# Side-chain swaps in a minibinder against a DUF7344 protein

The target is a DUF7344 domain-containing protein from Haladaptatus.

Target sequence: MPVTYSREAMLQGTVADERSLNRIFRLLANEQRRYVLYYLHEADTATELEDIALQITAWRGEKSTADVTETELEQTMARLRNVDLPKLADSGVVEYDSRTEMARFREPGRLFGLFLLLAARVERPLSKNSN

Starting binder sequence: SLIDLLDRTQEAVRRSGDAEAIRAFEEFARILRNYIENNEDVEPDPDADPDNPADSRRSALYFIQQLAEQLLRMLQ

Structure prediction before any mutation:
Amino acid sequence: MPVTYSREAMLQGTVADERSLNRIFRLLANEQRRYVLYYLHEADTATELEDIALQITAWRGEKSTADVTETELEQTMARLRNVDLPKLADSGVVEYDSRTEMARFREPGRLFGLFLLLAARVERPLSKNSN
Amino acid sequence: SLIDLLDRTQEAVRRSGDAEAIRAFEEFARILRNYIENNEDVEPDPDADPDNPADSRRSALYFIQQLAEQLLRMLQ
Repeated sequence: MPVTYSREAMLQGTVADERSLNRIFRLLANEQRRYVLYYLHEADTATELEDIALQITAWRGEKSTADVTETELEQTMARLRNVDLPKLADSGVVEYDSRTEMARFREPGRLFGLFLLLAARVERPLSKNSN
Repeated sequence: SLIDLLDRTQEAVRRSGDAEAIRAFEEFARILRNYIENNEDVEPDPDADPDNPADSRRSALYFIQQLAEQLLRMLQ
């Protein structure tokens, strides 16, 4: 079987119903959630909430992590802890352990991953790295 | 319109000459077009809250708009 056949079948199998598309787009429509996902996807390992917050704050501020203030970091950590990570965990795209405050990317399916990679490419926070 | 933007973006990808990119984006374009057409009475809104059910489709359409605009800009 040519690879073309396999890819065609897989693409047909990844065409999601309206509910699945709404879920994907809802998760990706928030900039901070996108930045969390970009960071965790690249790290591909369990990562501390503080490290996530530090990098995201730097990206949003277009500055080095060394220039992130304690107030900014605390504000981002609070939003991640109480809103973004619980939402991502409930959706299955992130594993989050609130006891240890460790998070890890969990690939929810090929379609989500493709949209995430497309979004990362066009926003390019990783290639610029607000550093 | 958002469909017109998607059409222009898809054409720009086709003109790129990158067969792999063209093939991949044809499937994305199909999915995005279907979503837009199922929500034709909804306008993209940069201020909509994706977690508010009343706003979620407006947020999603804005996200789609941003992706298409940036990709079109990259290809031109």

All structures and changes in binding described here are computed predictions, not measurements.

## The flanks of helices 2 and 3

Gln70Val, in the binder's third helix, is predicted to be damaging relative to the parent, the best design so far and here the starting sequence. Gln70 lies against target Val122. Valine might seem a natural partner, but it is shorter and lacks the polar tip, and the variant cannot be placed reliably on the target.

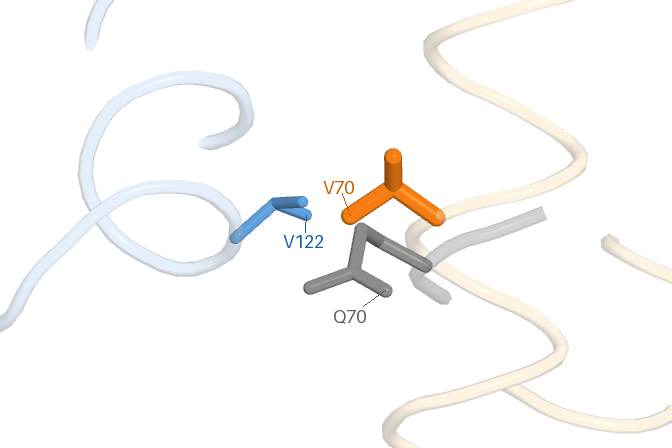
Gln70Val beside target Val122, with the old side chain in gray, the new one in orange and target residues in blue. Dashes in these pictures mark polar contacts in a single prediction; the discussion ignores those that don't recur across predictions.

Gln70Met also underperforms in silico. Methionine keeps the length with which glutamine reaches target Val122, yet the modelled complex is again uncertain. The two swaps suggest that hydrophobicity alone does not suit this position.

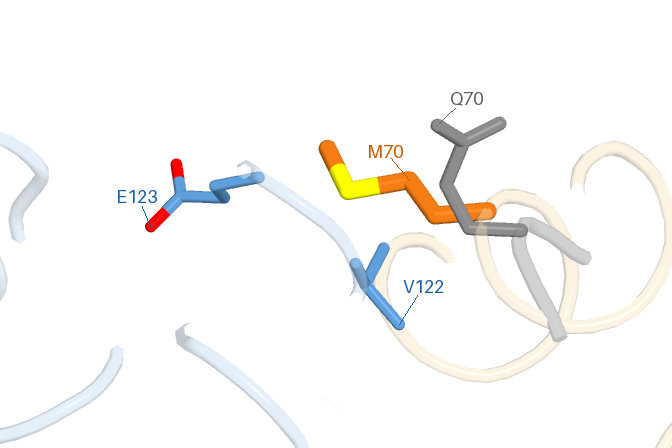
Gln70Met with target Val122 and Glu123.

In helix 2, the charge reversal Glu27Arg is predicted to be damaging. Glu27 has no consistent target partner in this parent, and the variant has no dependable placement, so contacts do not explain the result.

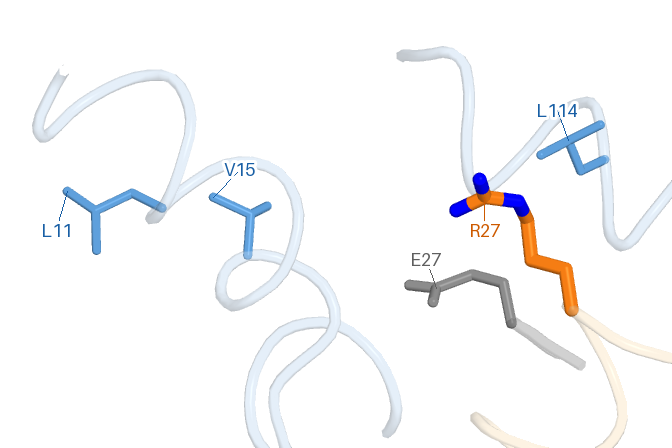
Glu27Arg with target Leu11, Val15 and Leu114.

## The central hydrophobic patch and the nearby loop

Leu32Val, also in helix 2, outperforms the parent in silico by a wide margin. Leucine touches target Phe25 and Phe115, whereas valine keeps only Phe115. Nearby, binder Ala24 gains target Leu118, binder Glu27 gains target Leu114, and binder Phe28 trades Leu114 for Leu118. The smaller side chain may let the helix settle more favorably against these leucines. This variant becomes the parent.

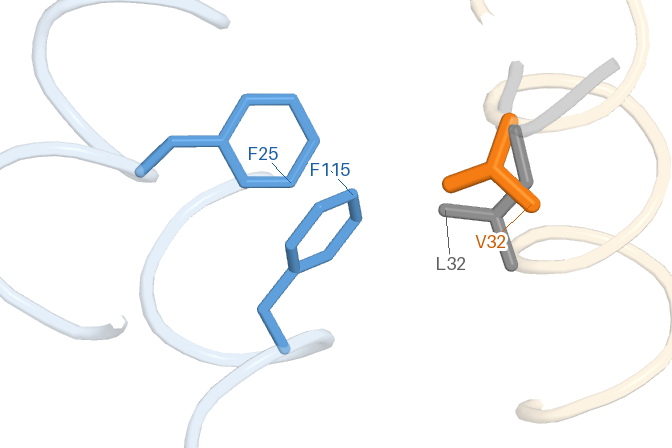
Leu32Val with target Phe25 and Phe115.

Asp51Met, in the loop before helix 3, is predicted to be severely damaging. Aspartate forms a salt bridge with target Arg33 and rests against Lys87. Methionine only grazes target Arg19, with the binder docked differently. A negative charge probably helps anchor the loop to this basic patch.

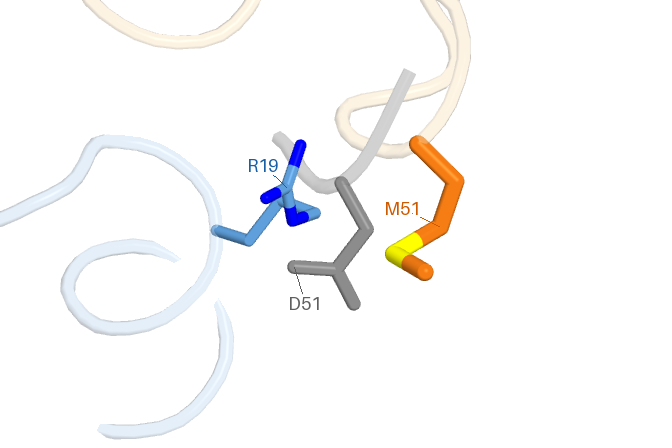
Asp51Met near target Arg19, with the old binder laid onto the new pose.

The double swap Phe63Tyr + Leu71Gln, in helix 3, underperforms badly in silico. Phe63 meets target Phe25, Leu28, Ala29, Arg34 and Ala119, of which tyrosine retains Leu28 and Arg34. Gln71 gives up leucine's contact with target Val122. The binder shifts, separating its Ala24 and Val32 from their partners. Both swaps bring polar groups to largely nonpolar sites, but their effects cannot be told apart.

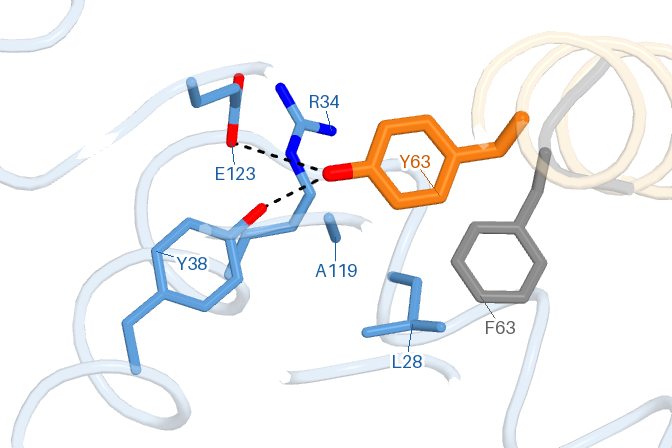
Phe63Tyr with target Leu28, Arg34 and Ala119, the old binder superimposed on the new pose.

Val32Ile adds a single carbon and is predicted to be highly damaging. Isoleucine keeps target Phe115 and reaches Phe25, as leucine does, while binder Ile31 gains target Ala16. Added contacts need not mean a better fit. Since isoleucine shares valine's beta branching, size is the likelier reason for valine's advantage.

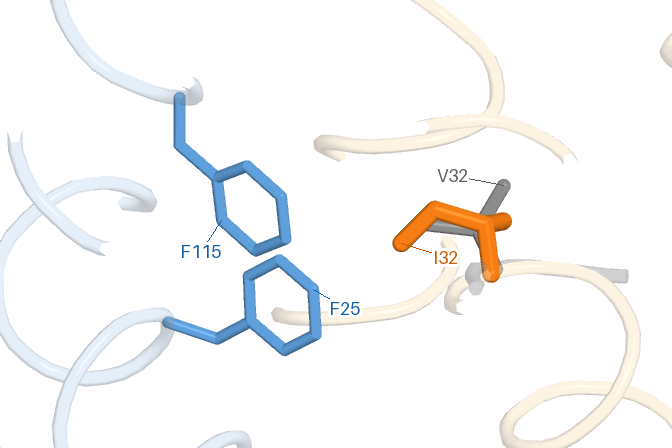
Val32Ile with target Phe25 and Phe115.

Ile31Phe + Ile64Leu greatly underperforms in silico. In the parent, Ile31 of helix 2 touches target Leu21, and Ile64 of helix 3 touches target Phe25. The variant yields no trustworthy complex. Extra bulk at 31, altered branching at 64, or both may disturb the fit.

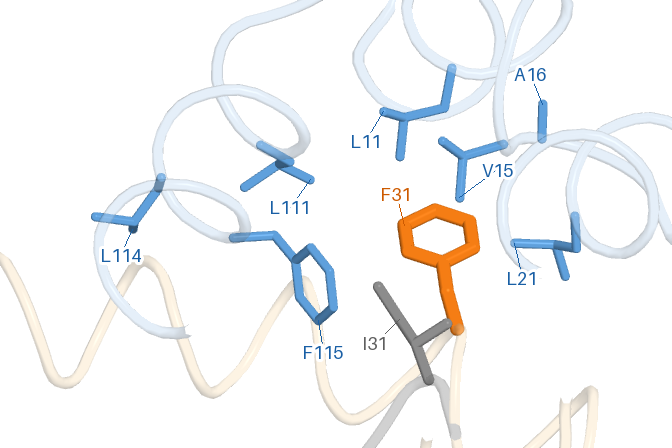
Ile31Phe among target residues including Ala16, Leu21, Leu111 and Phe115.

For Val32Tyr, the predicted effect is strongly damaging. Valine sits against target Phe115, while the tyrosine variant has no reliable binding position. A large ring probably overfills a space where even leucine and isoleucine seem too big.

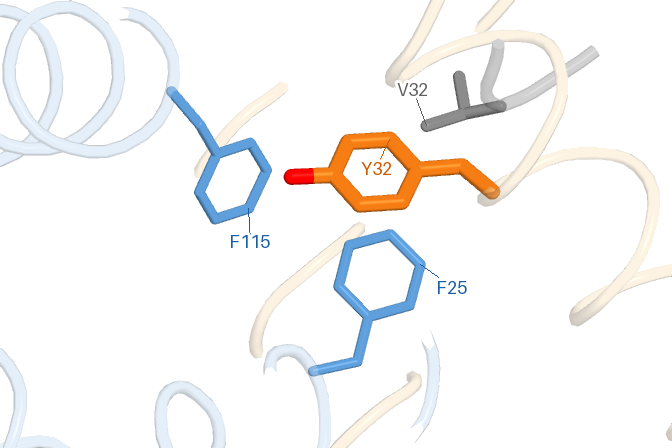
Val32Tyr with target Phe25 and Phe115.

## The charged rim and adjoining contacts

Arg30Glu + Leu67Phe underperforms heavily in silico. Arg30, in helix 2, only brushes target Leu11, Thr14 and Val15, whereas Leu67, in helix 3, nestles against target Leu118 and Ala119. The variant's placement is unresolved. Crowding by the new ring is plausible, though the charge reversal could also contribute.

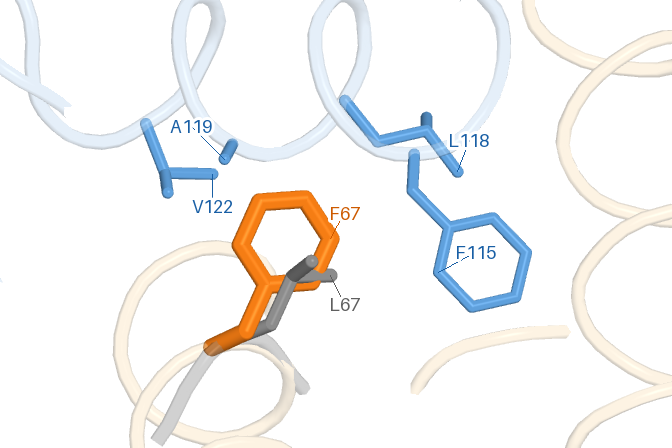
Leu67Phe with target Phe115, Leu118, Ala119 and Val122, the variant laid onto the parent's pose.

Glu27Arg + Ala54Asp is predicted to be damaging. In the Val32 parent, Glu27 forms a salt bridge with target Arg110 and touches Leu114. Arginine preserves the Leu114 contact but brings two positive charges together. Binder position 54, in helix 3, has no lasting target contact with either side chain. Repulsion at 27 is the simplest reading, although this pair does not isolate it.

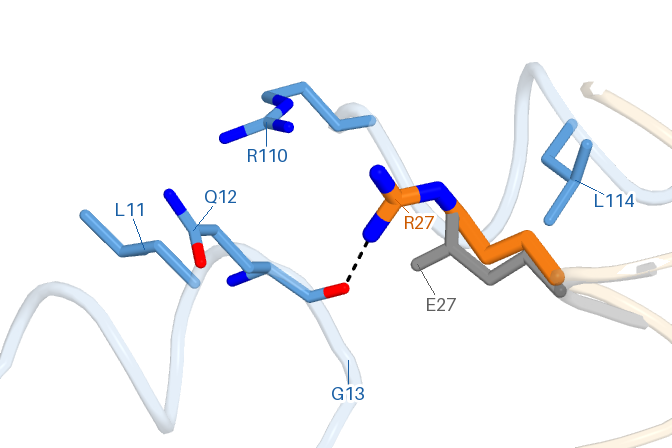
Glu27Arg with target residues including Arg110 and Leu114.

With Arg57Ser, in helix 3, the design underperforms sharply in silico. The parent's arginine pairs with target Glu18, and without it no credible complex emerges. Serine has neither the reach nor the charge for that salt bridge, which may explain the loss.

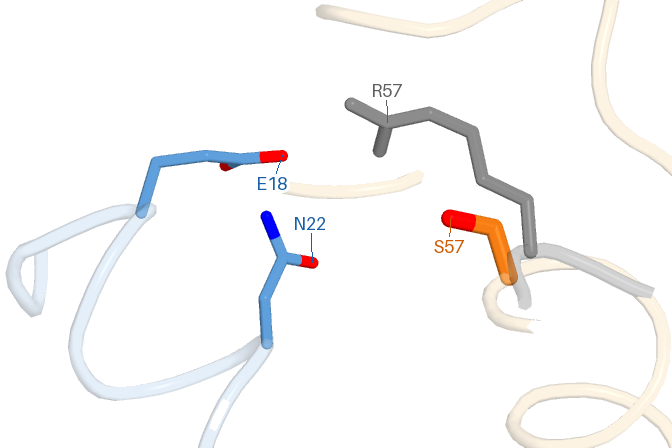
Arg57Ser with target Glu18 and Asn22, the variant superimposed on the parent's pose.

## Around target Phe25

Val32Lys + Tyr35Phe, both in helix 2, is predicted to be very damaging. In the parent, Val32 meets target Phe115 and Tyr35 lies across target Glu18, Leu21 and Phe25; the variant's contacts cannot be assigned. A long, charged lysine is probably unwelcome at this small nonpolar site, but loss of the tyrosine hydroxyl may matter too.

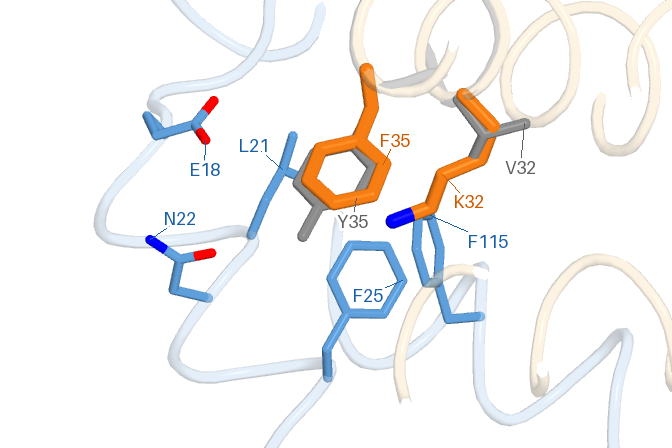
Val32Lys + Tyr35Phe with target Glu18, Leu21, Asn22, Phe25 and Phe115, the variant laid onto the parent's pose.

Ile64Val is predicted to be tolerated, performing about as well as the parent. Both side chains touch target Phe25, so isoleucine's extra carbon appears dispensable. The parent keeps Ile64.

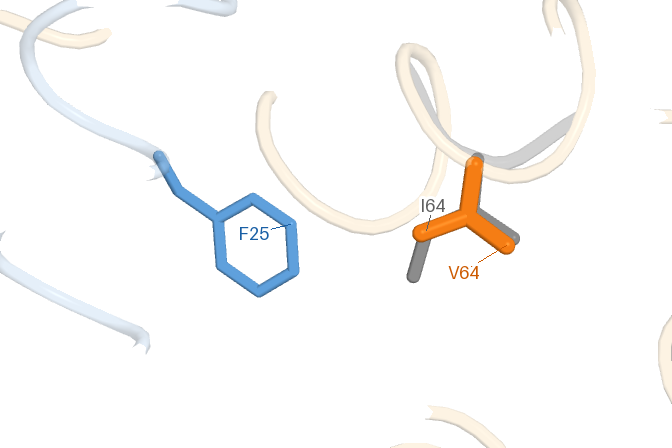
Ile64Val beside target Phe25.

At the same position, Ile64Phe underperforms by a large margin in silico. The ring meets target Leu111 instead of Phe25, and the binder moves. Its Ile31, Val32 and Tyr35 lose target Leu21, Phe115 and Phe25, respectively. Excess bulk on helix 3 thus seems to dislodge contacts on the neighboring helix.

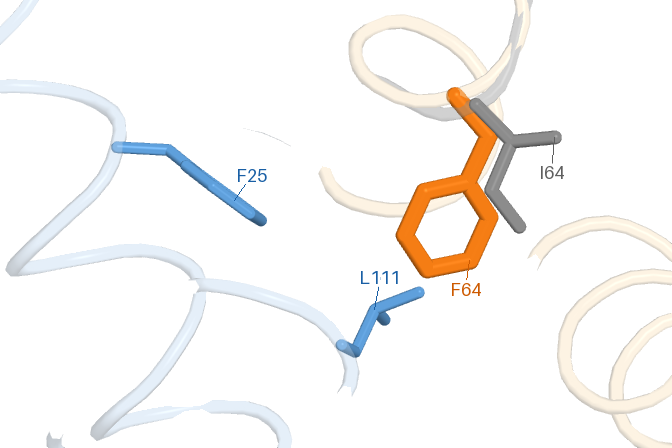
Ile64Phe with target Phe25 and Leu111, the old binder laid onto the new pose.

## Along the face of helix 3

Gln70Lys + Leu71Phe is predicted to be advantageous. Lysine maintains the contact with target Val122 and adds a salt bridge to Glu123, despite lying near the target's positive Arg34. Where Leu71 touches only target Val122, phenylalanine also covers Leu118 and Arg121. Binder Phe63 loses target Ala119. The charge pair, the broader packing, or both may outweigh these costs, and both swaps pass into the new parent.

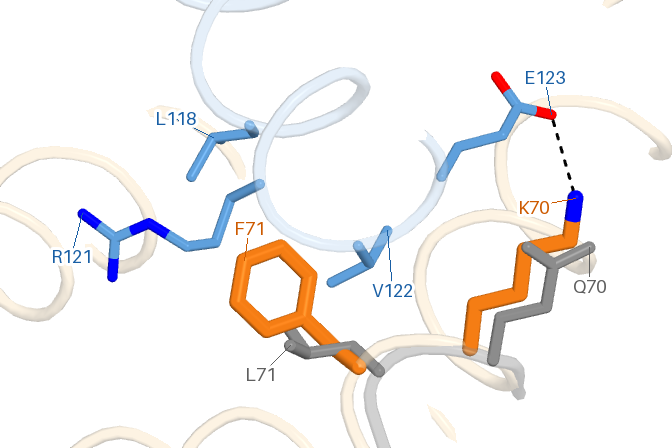
Gln70Lys + Leu71Phe with target Leu118, Arg121, Val122 and Glu123.

Ser56Leu outperforms that parent in silico. Serine makes no persistent target contact, but leucine reaches target Asn22, Phe25 and Arg26, plausibly extending the buried surface around the aromatic ring. Binder Asp51 also gains a salt bridge to target Arg79, and binder Phe63 recovers target Ala119. Leu56 is carried forward.

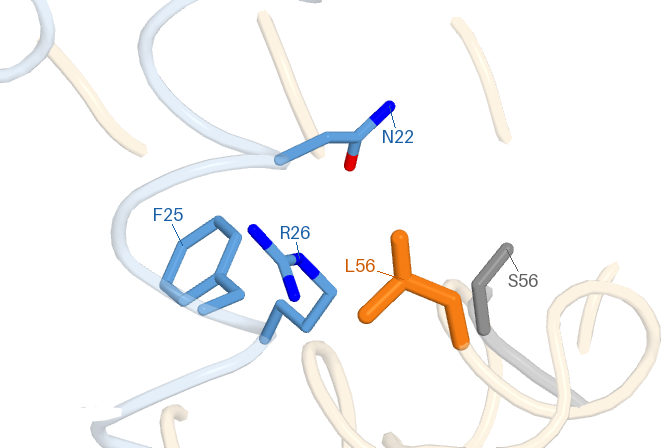
Ser56Leu with target Asn22, Phe25 and Arg26.

The reversion Phe71Leu is predicted to be essentially neutral. Leucine retains target Val122 while giving up Leu118 and Arg121. The ring's wider coverage evidently adds little here, which suggests that Lys70 supplies most of the earlier pair's benefit. Phe71 stays in the parent.

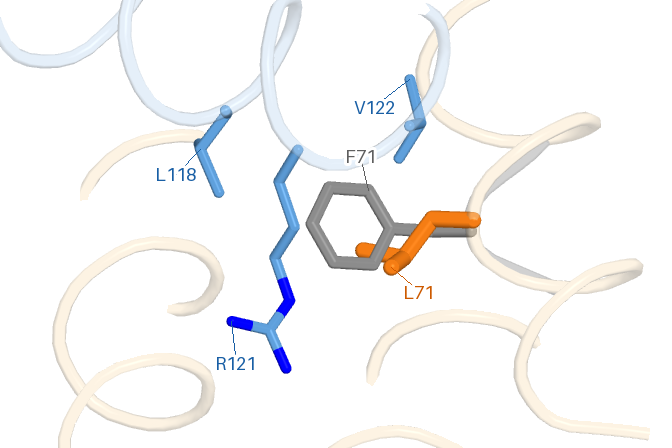
Phe71Leu with target Leu118, Arg121 and Val122.

Leu67Ser is predicted to be severely damaging. Leucine's contacts with target Leu118 and Ala119 disappear, and serine establishes none in their place. In the binder's loop, Pro50 loses target Asn30 and Asp51 loses its bridge to target Arg79. A small polar residue probably leaves a hydrophobic gap that alters how the binder sits.

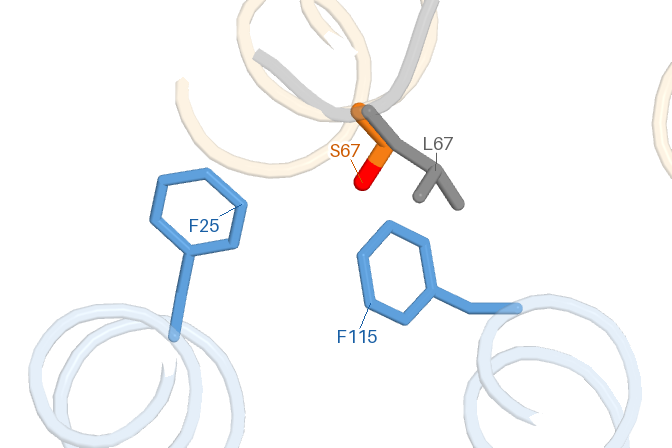
Leu67Ser with target Phe25 and Phe115, the old binder superimposed on the new pose.

## The interface as a whole

The best design in the series carries Leu32Val + Ser56Leu + Gln70Lys + Leu71Phe. It far outperforms the starting binder in silico, and its interface is predicted with confidence.

Final binder sequence: SLIDLLDRTQEAVRRSGDAEAIRAFEEFARIVRNYIENNEDVEPDPDADPDNPADLRRSALYFIQQLAEKFLRMLQ

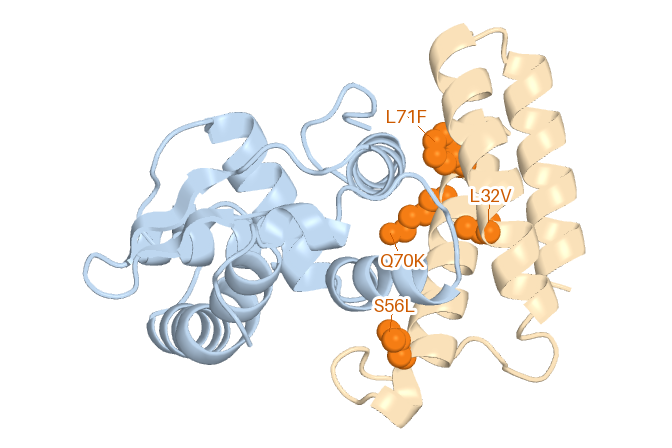
The final complex, with the target in pale blue, the binder in pale orange and side chains that differ from the start as orange spheres.

The predictions favor a closely fitted hydrophobic face over target Leu21, Phe25, Phe115 and Leu118. On the binder's helix 2, this means a small valine at 32, surrounded by Phe28, Ile31 and Tyr35. On helix 3, it means leucines at 56 and 67, the broadly contacting Phe63, isoleucine or valine at 64, and leucine or phenylalanine at 71.

Around that center, they favor complementary charges: binder Glu27 facing target Arg110, binder Asp51 facing target Arg33 and Arg79, and binder Lys70 facing target Glu123. Binder Arg57 is also preferred to serine, although its bridge to target Glu18 is not among the final contacts.

The changes to avoid, by these predictions, are anything larger than valine at 32, an aromatic ring at 64, a small polar residue at 67, a purely nonpolar side chain at 70, and loss of the negative charge at 27 or 51.